Design review of a nanobody against a DUF4296 domain-containing protein

The starting design was a nanobody (VHH) that sat against a largely helical surface of its target, a DUF4296 domain-containing protein from Flavobacteriia.

Starting nanobody: EVQLVESGGGVVQPGGSLRLSCAASGFELRFYNMYWYRQAAGIERELIASINSIFRKNYADSVKGRFTISRDNSENTMYLQMNSLRAEDTGLYYCVKNIRPSPRYLDEDLVWGQGTLVTVSS

Target: MKKVIYLCVVFAIFGCSKNPVQQPKVLLDEETMENILFDVAILQSAKANSPEVLQSNNIDTKDFIYKKYKIDSATYHQNNRYYAGDVRKHKHMHKRVLARLEELTKSQTNTITK

In silico complex, binder last:
Amino acid sequence: MKKVIYLCVVFAIFGCSKNPVQQPKVLLDEETMENILFDVAILQSAKANSPEVLQSNNIDTKDFIYKKYKIDSATYHQNNRYYAGDVRKHKHMHKRVLARLEELTKSQTNTITK
Amino acid sequence: EVQLVESGGGVVQPGGSLRLSCAASGFELRFYNMYWYRQAAGIERELIASINSIFRKNYADSVKGRFTISRDNSENTMYLQMNSLRAEDTGLYYCVKNIRPSPRYLDEDLVWGQGTLVTVSS
Repeated sequence: MKKVIYLCVVFAIFGCSKNPVQQPKVLLDEETMENILFDVAILQSAKANSPEVLQSNNIDTKDFIYKKYKIDSATYHQNNRYYAGDVRKHKHMHKRVLARLEELTKSQTNTITK
Repeated sequence: EVQLVESGGGVVQPGGSLRLSCAASGFELRFYNMYWYRQAAGIERELIASINSIFRKNYADSVKGRFTISRDNSENTMYLQMNSLRAEDTGLYYCVKNIRPSPRYLDEDLVWGQGTLVTVSS
């Protein structure tokens, strides 16, 4: 009887943390991190497919992200590692980013007018 | 305070050209998607051109090939070059931005300028 109670208590203790990565000093909320991931995907695509547009307009990809979101390199990298360590959340965030990229592409190619 | 101030509208003959400007203040233009809308009398506002923060452009079929959207981030200004103007291009032209730099919905999060009138008549 007392052994069964100990086992229940031990199980309750083990259910606490999902993310082995240390929480950032400045934790960005999930919406902000998703927006950063979306912008990074756009900038990486532009760098691969239209690098002259970035160069001629003096767009440095890291500087753009840091200034837009008012974060420094340490904050960006700590949050990037933290969210990557939560495998379920990270997967869902990337699925949402991909859905936004697909929606944007369809909106830009199908029609602007009515 | 966020402001969008359009200028460059006027009266022009068919086949003519106009260049519209949108002077932005209170925010950094470089982080935002920007839009031109127009409204003819008795008709709903029509999205005619867009430009994103990495200079990708889109146009309504009705203006494609005749209109060119551009931005100068250092002057915090957006432009619309309108060539080969037609009578049906007559209307009030609005400079538009999203409220947020990374919007989810185009129409629900918009900030509008006052508009500049373009009249194309012979």

All structures were predicted by computer, and every outcome was calculated from the modelled interface rather than measured. Residues are numbered sequentially along each chain, not by an antibody scheme.

The nanobody's CDR1 placed Phe31 against target Phe64, Lys67 and Lys68. In CDR2, Ser53, Ile54 and Phe55 covered a mostly hydrophobic patch. In CDR3, Ser102 was hydrogen-bonded to a polar cluster, while binder Arg100 and Arg104 formed salt bridges with target Glu31 and Glu34, respectively. Framework residues Glu44 and Leu47 reached the target's C-terminal end.

Each design below made one replacement in the parent sequence, meaning the best nanobody up to that point, and was compared with it.

1. The first design put leucine in place of Phe55, a CDR2 residue whose ring lay against target Val53, Asn57 and Ile59. It ranked worse, and the starting design remained the parent sequence. The complex could not be modelled reliably, so leucine's contacts were unknown. A smaller, branched side chain may have covered this patch less well than the flat ring.

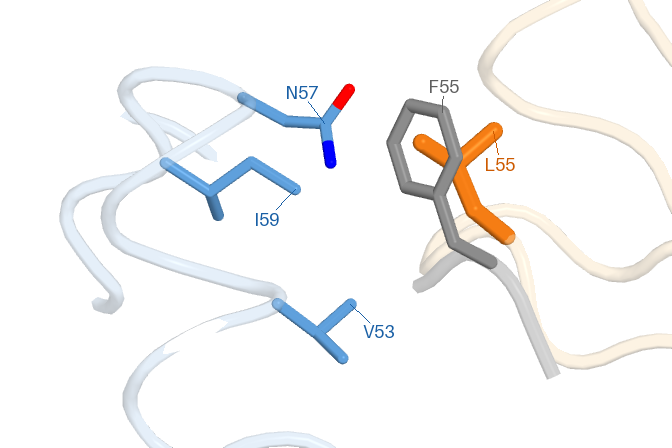
Leucine (orange) in place of binder Phe55 (gray), with target Val53, Asn57 and Ile59 in blue. Only one of the repeated predictions is pictured each time, with dashes for its possible hydrogen bonds; the text follows the consensus of the predictions, so the two can differ.

2. Threonine went in place of Ser102 in CDR3, where serine touched target Asn35 and hydrogen-bonded to Asp39, Lys68 and Tyr69. This design was a far better predicted binder and became the parent sequence. Threonine kept those interactions and added contact with target Phe38, although binder Phe55 lost touch with target Val53. The likely advantage was the extra methyl group, which could reach an aromatic neighbour while the hydroxyl still served the polar cluster.

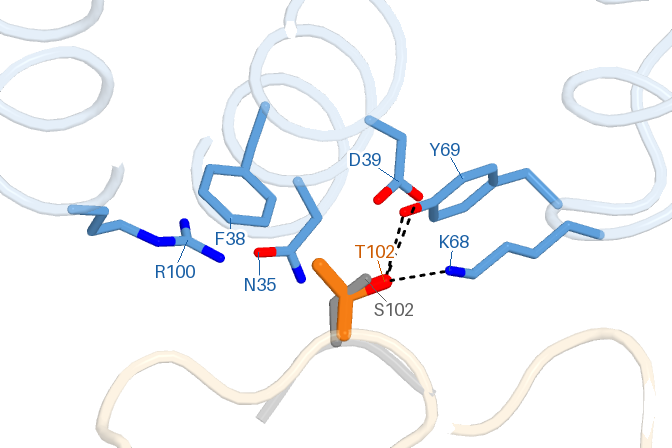
Threonine in place of binder Ser102, among target Asn35, Phe38, Asp39, Lys68 and Tyr69.

3. Valine was tried in place of Phe55, which now rested on target Asn57 and Ile59. The replacement was expected to hurt and was not kept. Valine reached only Asn57, while binder Ile54 gained contact with target Leu43. The short side chain probably could not span the distance to Ile59, and the neighbouring gain apparently did not compensate.

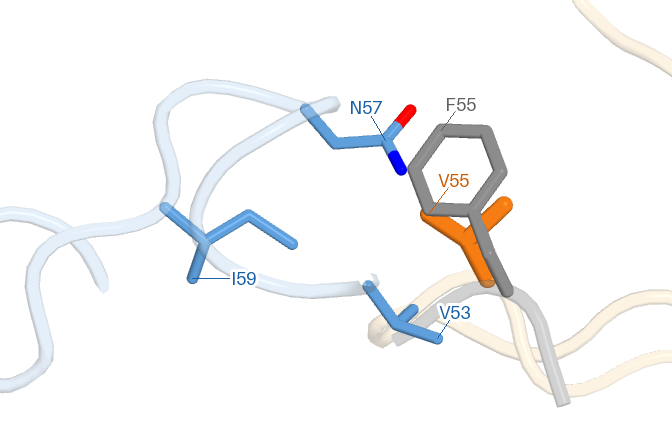
Valine in place of binder Phe55, with target Val53, Asn57 and Ile59.

4. This design had tyrosine in place of Ser53, a CDR2 residue that touched target Phe64. It ranked better, and Tyr53 joined Thr102 in the parent sequence. Tyrosine retained Phe64, extended to target Ile42 and Leu43, and hydrogen-bonded to Asp39. Elsewhere, binder Arg104 no longer sat near the like charge of target Arg96. Tyrosine seemed to suit a hydrophobic patch with an acidic edge, offering a ring to the former and a hydroxyl to the latter.

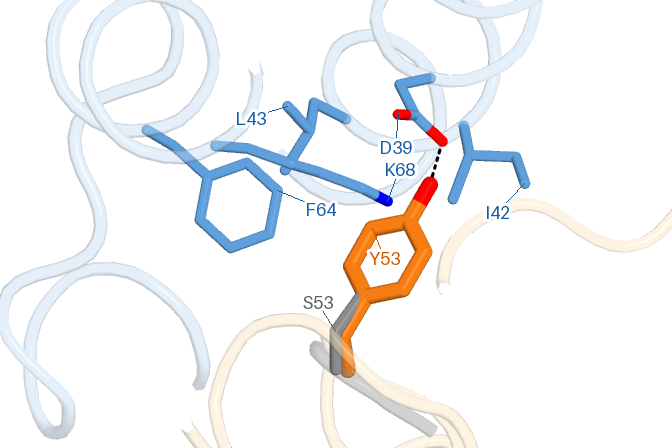
Tyrosine in place of binder Ser53, with target Asp39, Ile42, Leu43 and Phe64.

5. Isoleucine went in place of Thr102, which lay against target Asn35 and Phe38 and hydrogen-bonded to Asp39, Lys68 and Tyr69. The result was a far poorer predicted binder, so threonine stayed. Isoleucine touched Asn35 and Lys68 but made none of the hydrogen bonds. It branches at the same carbon as threonine but lacks a hydroxyl, which suggested that a similar shape could not satisfy these polar partners.

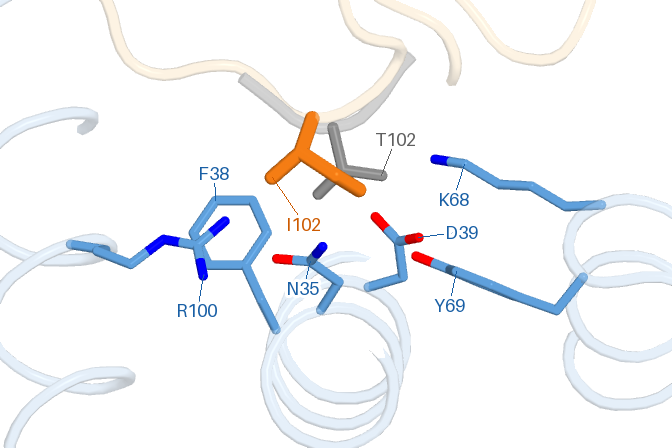
Isoleucine in place of binder Thr102, with target Asn35, Phe38, Asp39, Lys68 and Tyr69.

6. Leucine was put in place of Asn58, a CDR2 residue in contact with target Gln108. The design ranked about the same, and the parent sequence kept asparagine. Leucine met target Ser107 and Ile112 as well as Gln108. The contacts did not explain why this broader footprint brought no benefit, though the position may simply have contributed little.

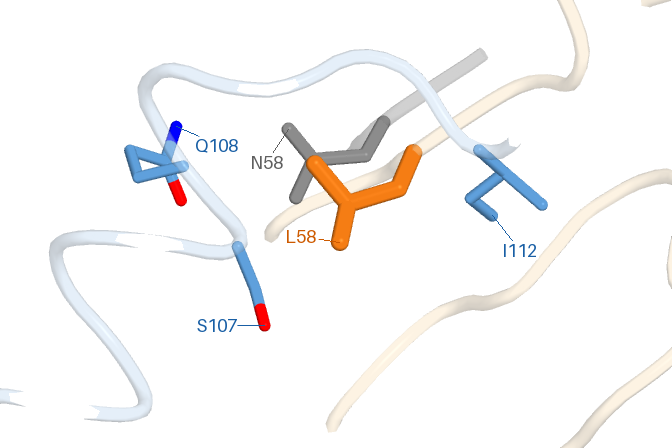
Leucine in place of binder Asn58, beside target Ser107, Gln108 and Ile112.

7. The next design carried leucine in place of Thr102, the hydrogen-bond partner of target Asp39, Lys68 and Tyr69 and a neighbour of Asn35 and Phe38. It ranked far worse and was set aside. The nanobody shifted on the target, and leucine retained only the Asn35 contact. As with isoleucine, a larger side chain without a hydroxyl probably fitted poorly in a site that accepted serine and threonine.

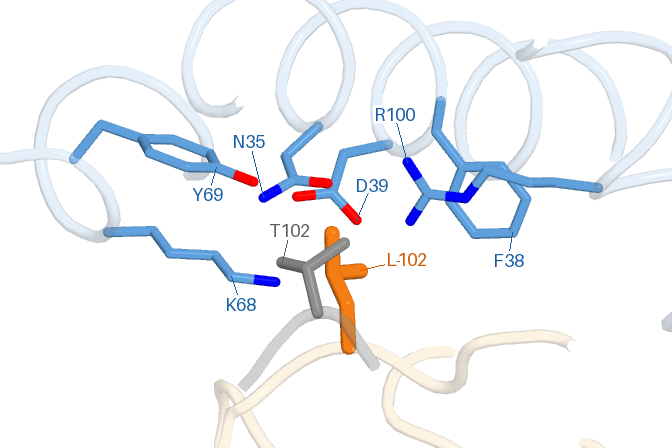
Leucine in place of binder Thr102, with target Asn35, Phe38, Asp39, Lys68 and Tyr69.

8. Glutamine went in place of Phe55, which in the current parent sequence touched target Val53 as well as Asn57 and Ile59. This replacement was expected to hurt greatly, and phenylalanine stayed. The prediction gave no dependable placement from which to read new contacts. A flexible, polar amide was plausibly a poor match for the nonpolar side chains of Val53 and Ile59.

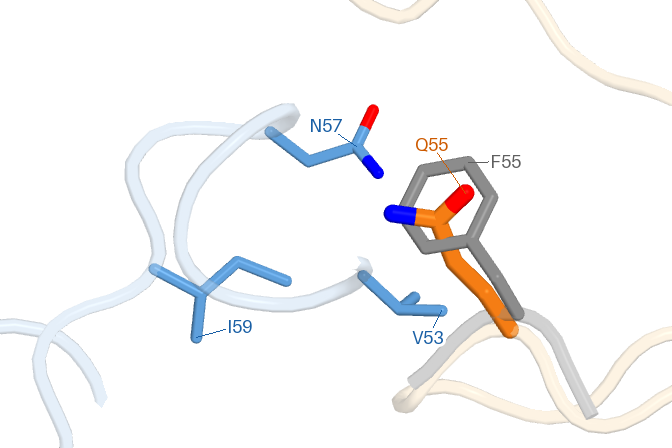
Glutamine in place of binder Phe55, overlaid on the parent's pose with target Val53, Asn57 and Ile59.

9. Threonine was tried in place of Tyr53, which hydrogen-bonded to target Asp39 and leaned on Ile42, Leu43 and Phe64. The design was a poorer predicted binder, so tyrosine was retained. Threonine touched only Phe64, as serine had, while binder Leu106 picked up contact with target Glu103. A hydroxyl alone appeared insufficient here without a ring to cover the patch and carry it out to Asp39.

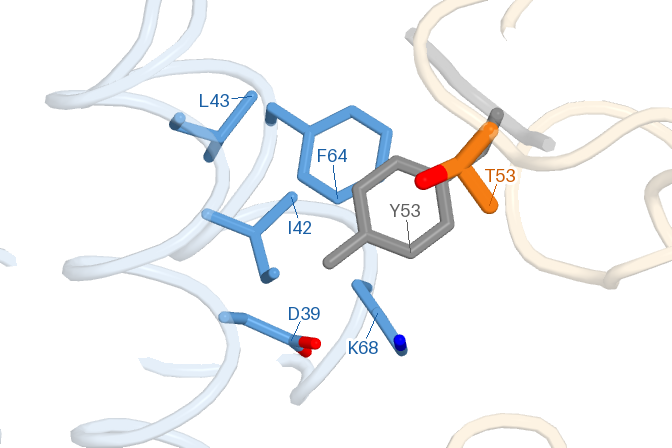
Threonine in place of binder Tyr53, with target Asp39, Ile42, Leu43 and Phe64.

10. This design put serine in place of Phe55, at the patch formed by target Val53, Asn57 and Ile59. It ranked far worse, leaving the parent sequence unchanged. How the nanobody sat was too uncertain to assign contacts. Being both small and polar, serine probably supplied neither the reach nor the hydrophobic surface of phenylalanine.

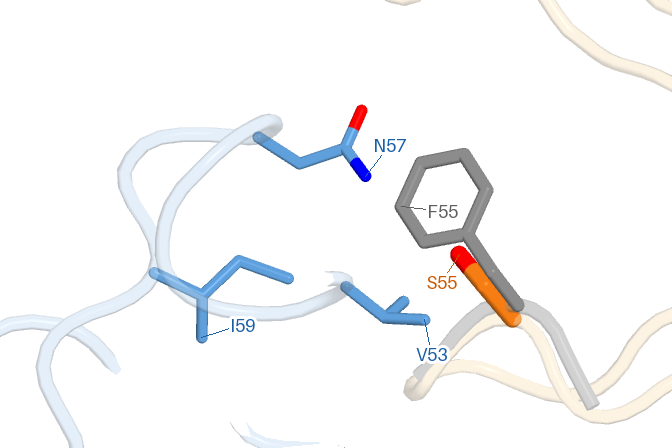
Serine in place of binder Phe55, overlaid on the parent's pose with target Val53, Asn57 and Ile59.

11. In CDR1, glycine went in place of Phe31, which rested against target Phe64, Lys67 and Lys68. A far poorer predicted binder resulted, and Phe31 was kept. No trustworthy arrangement of the complex emerged. Removing the ring presumably cost its packing against Phe64 and the hydrocarbon stems of the lysines, although glycine might also have loosened the loop.

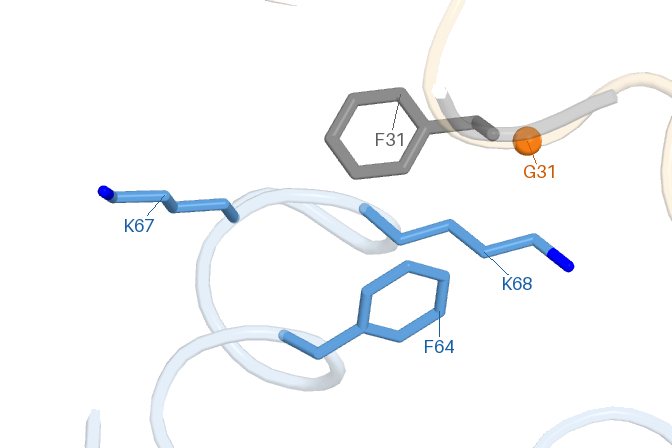
Glycine in place of binder Phe31, with target Phe64, Lys67 and Lys68.

12. Glycine was then tried in place of Phe55, whose partners remained target Val53, Asn57 and Ile59. The replacement was expected to hurt severely and was not carried forward. This complex also could not be placed with confidence. Glycine left no side chain to cover the patch, and the milder setbacks with leucine and valine suggested that nonpolar bulk could partly stand in for the ring.

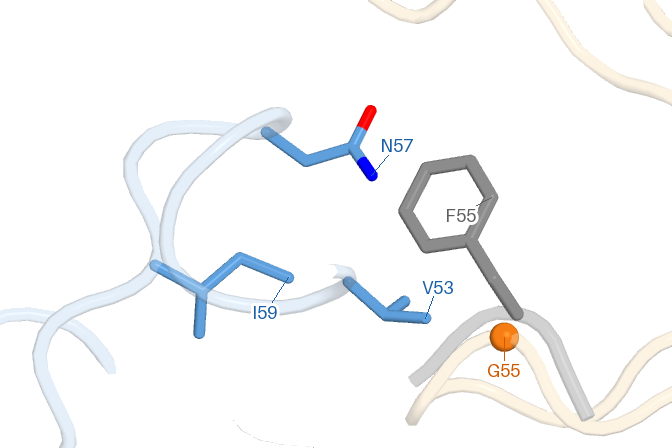
Glycine in place of binder Phe55, overlaid on the parent's pose with target Val53, Asn57 and Ile59.

13. Proline went in place of Arg104 in CDR3. By this stage the arginine no longer showed its salt bridge to target Glu34, but it still lay near the positive charge of target Arg100. The design ranked far worse, and arginine stayed. Proline only grazed target Arg100, and binder Tyr105 gained contact with target Glu103. These contacts did not account for the result, since relieving charge repulsion would ordinarily be favorable. Proline's constrained backbone may have disturbed the loop carrying Thr102.

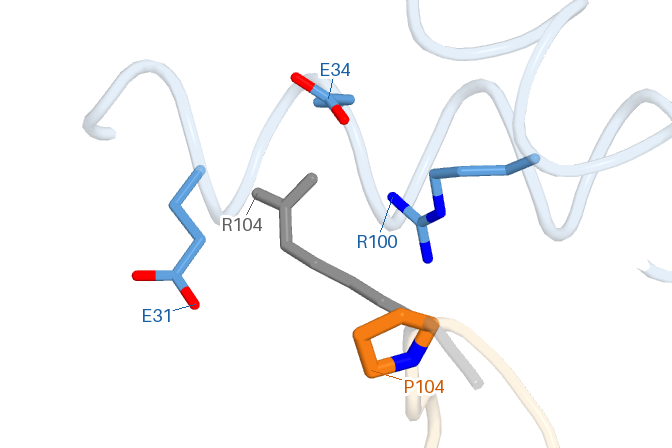
Proline in place of binder Arg104, with target Glu31, Glu34 and Arg100.

14. The next replacement was tyrosine in place of Pro103, a CDR3 residue in marginal contact with target Arg100. It gave a poorer predicted binder, so the parent sequence kept proline. Tyrosine lay against target Phe38 and formed a backbone hydrogen bond with target Arg100, while binder Pro101 gained a backbone hydrogen bond with target Lys68. The added contacts left the outcome unexplained. Possibly proline's role in shaping the loop was worth more than they were.

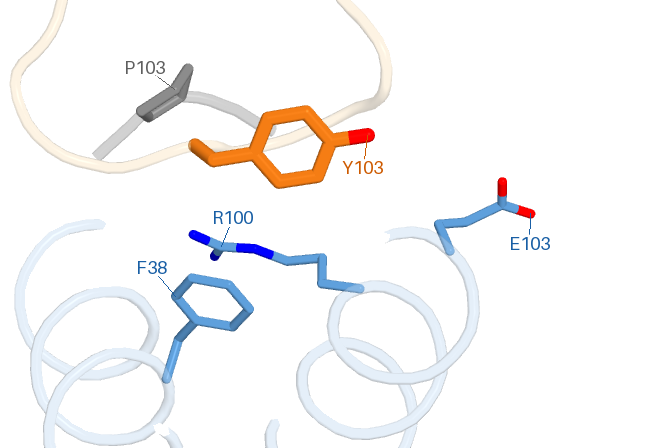
Tyrosine in place of binder Pro103, with target Phe38, Arg100 and Glu103.

15. Valine went in place of Ile54, a CDR2 residue set among target Ile42, Ala46 and Leu54. This replacement was expected to help and entered the parent sequence. Valine kept those neighbours and added target Leu43, which binder Tyr53 ceased to touch. The shorter side chain may have settled more comfortably beside the bulky tyrosine, though this exchange of contacts did not establish the cause.

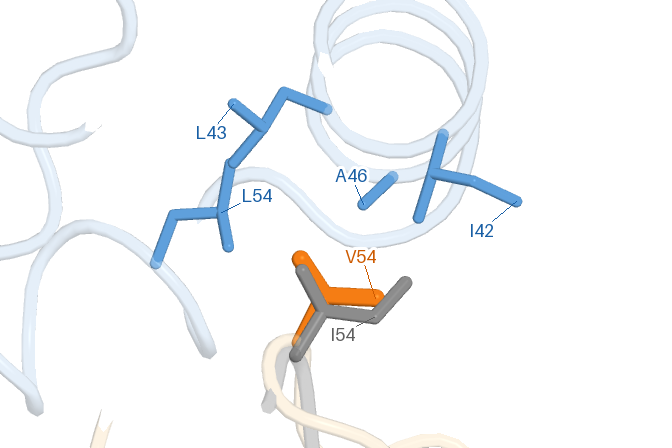
Valine in place of binder Ile54, among target Ile42, Leu43, Ala46 and Leu54.

16. Glycine was put in place of Asn52, a CDR2 residue that only brushed target Ile42. The design ranked far worse, and asparagine was retained. Glycine made no consistent contact with the target, but losing so light a touch hardly explained so large an effect. Asparagine may instead have supported the turn that presented binder Tyr53, Val54 and Phe55.

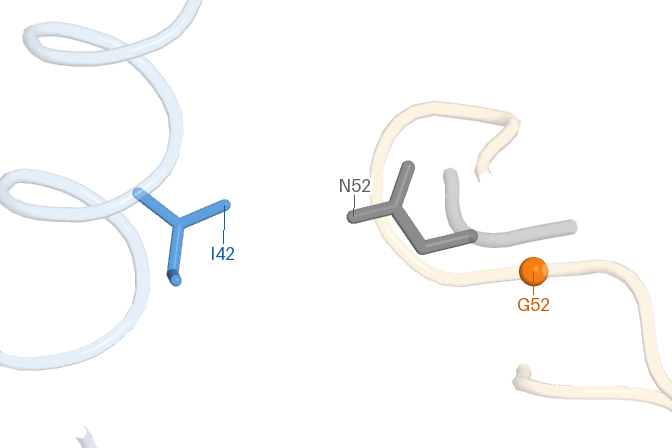
Glycine in place of binder Asn52, with target Ile42.

The best of the series was design 15, which combined threonine in place of Ser102, tyrosine in place of Ser53 and valine in place of Ile54. It ranked far better than the starting design, and its interface was predicted with confidence.

Final nanobody: EVQLVESGGGVVQPGGSLRLSCAASGFELRFYNMYWYRQAAGIERELIASINYVFRKNYADSVKGRFTISRDNSENTMYLQMNSLRAEDTGLYYCVKNIRPTPRYLDEDLVWGQGTLVTVSS

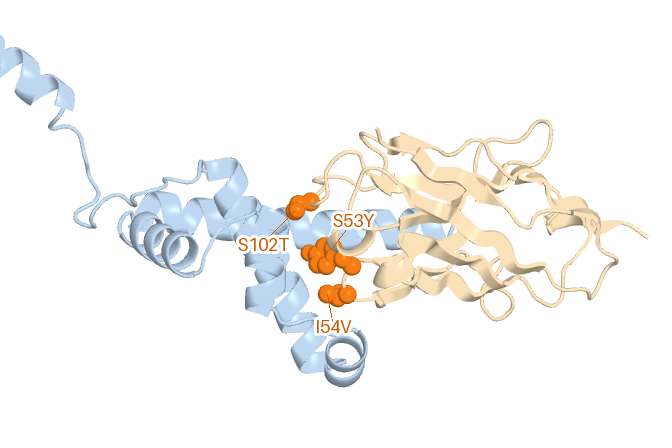
The whole final complex, with the target in pale blue, the nanobody in pale orange and the side chains that differ from the start as orange spheres.

For this target, the predictions favored a small polar anchor in CDR3 together with aromatic and aliphatic packing from the other loops. Binder position 102 did best with threonine, whose hydroxyl suited the cluster of target Asp39, Lys68 and Tyr69 and whose methyl probably supplied the contact with Phe38. In CDR2, they favored tyrosine at 53 to link target Asp39 with Ile42 and Phe64, compact valine at 54 for the adjoining hydrophobic surface, and phenylalanine at 55 over target Val53, Asn57 and Ile59. They also favored keeping binder Phe31 against target Phe64, Lys67 and Lys68, although only glycine was compared with it. Binder position 58 accepted asparagine and leucine about equally.

The predictions weighed against larger nonpolar side chains at binder position 102, short ones at 53, and smaller or polar ones at 55. They also disfavored glycine at 52, tyrosine at 103 and proline at 104, where the original residues made little favorable contact with the target but may have held the loops in shape.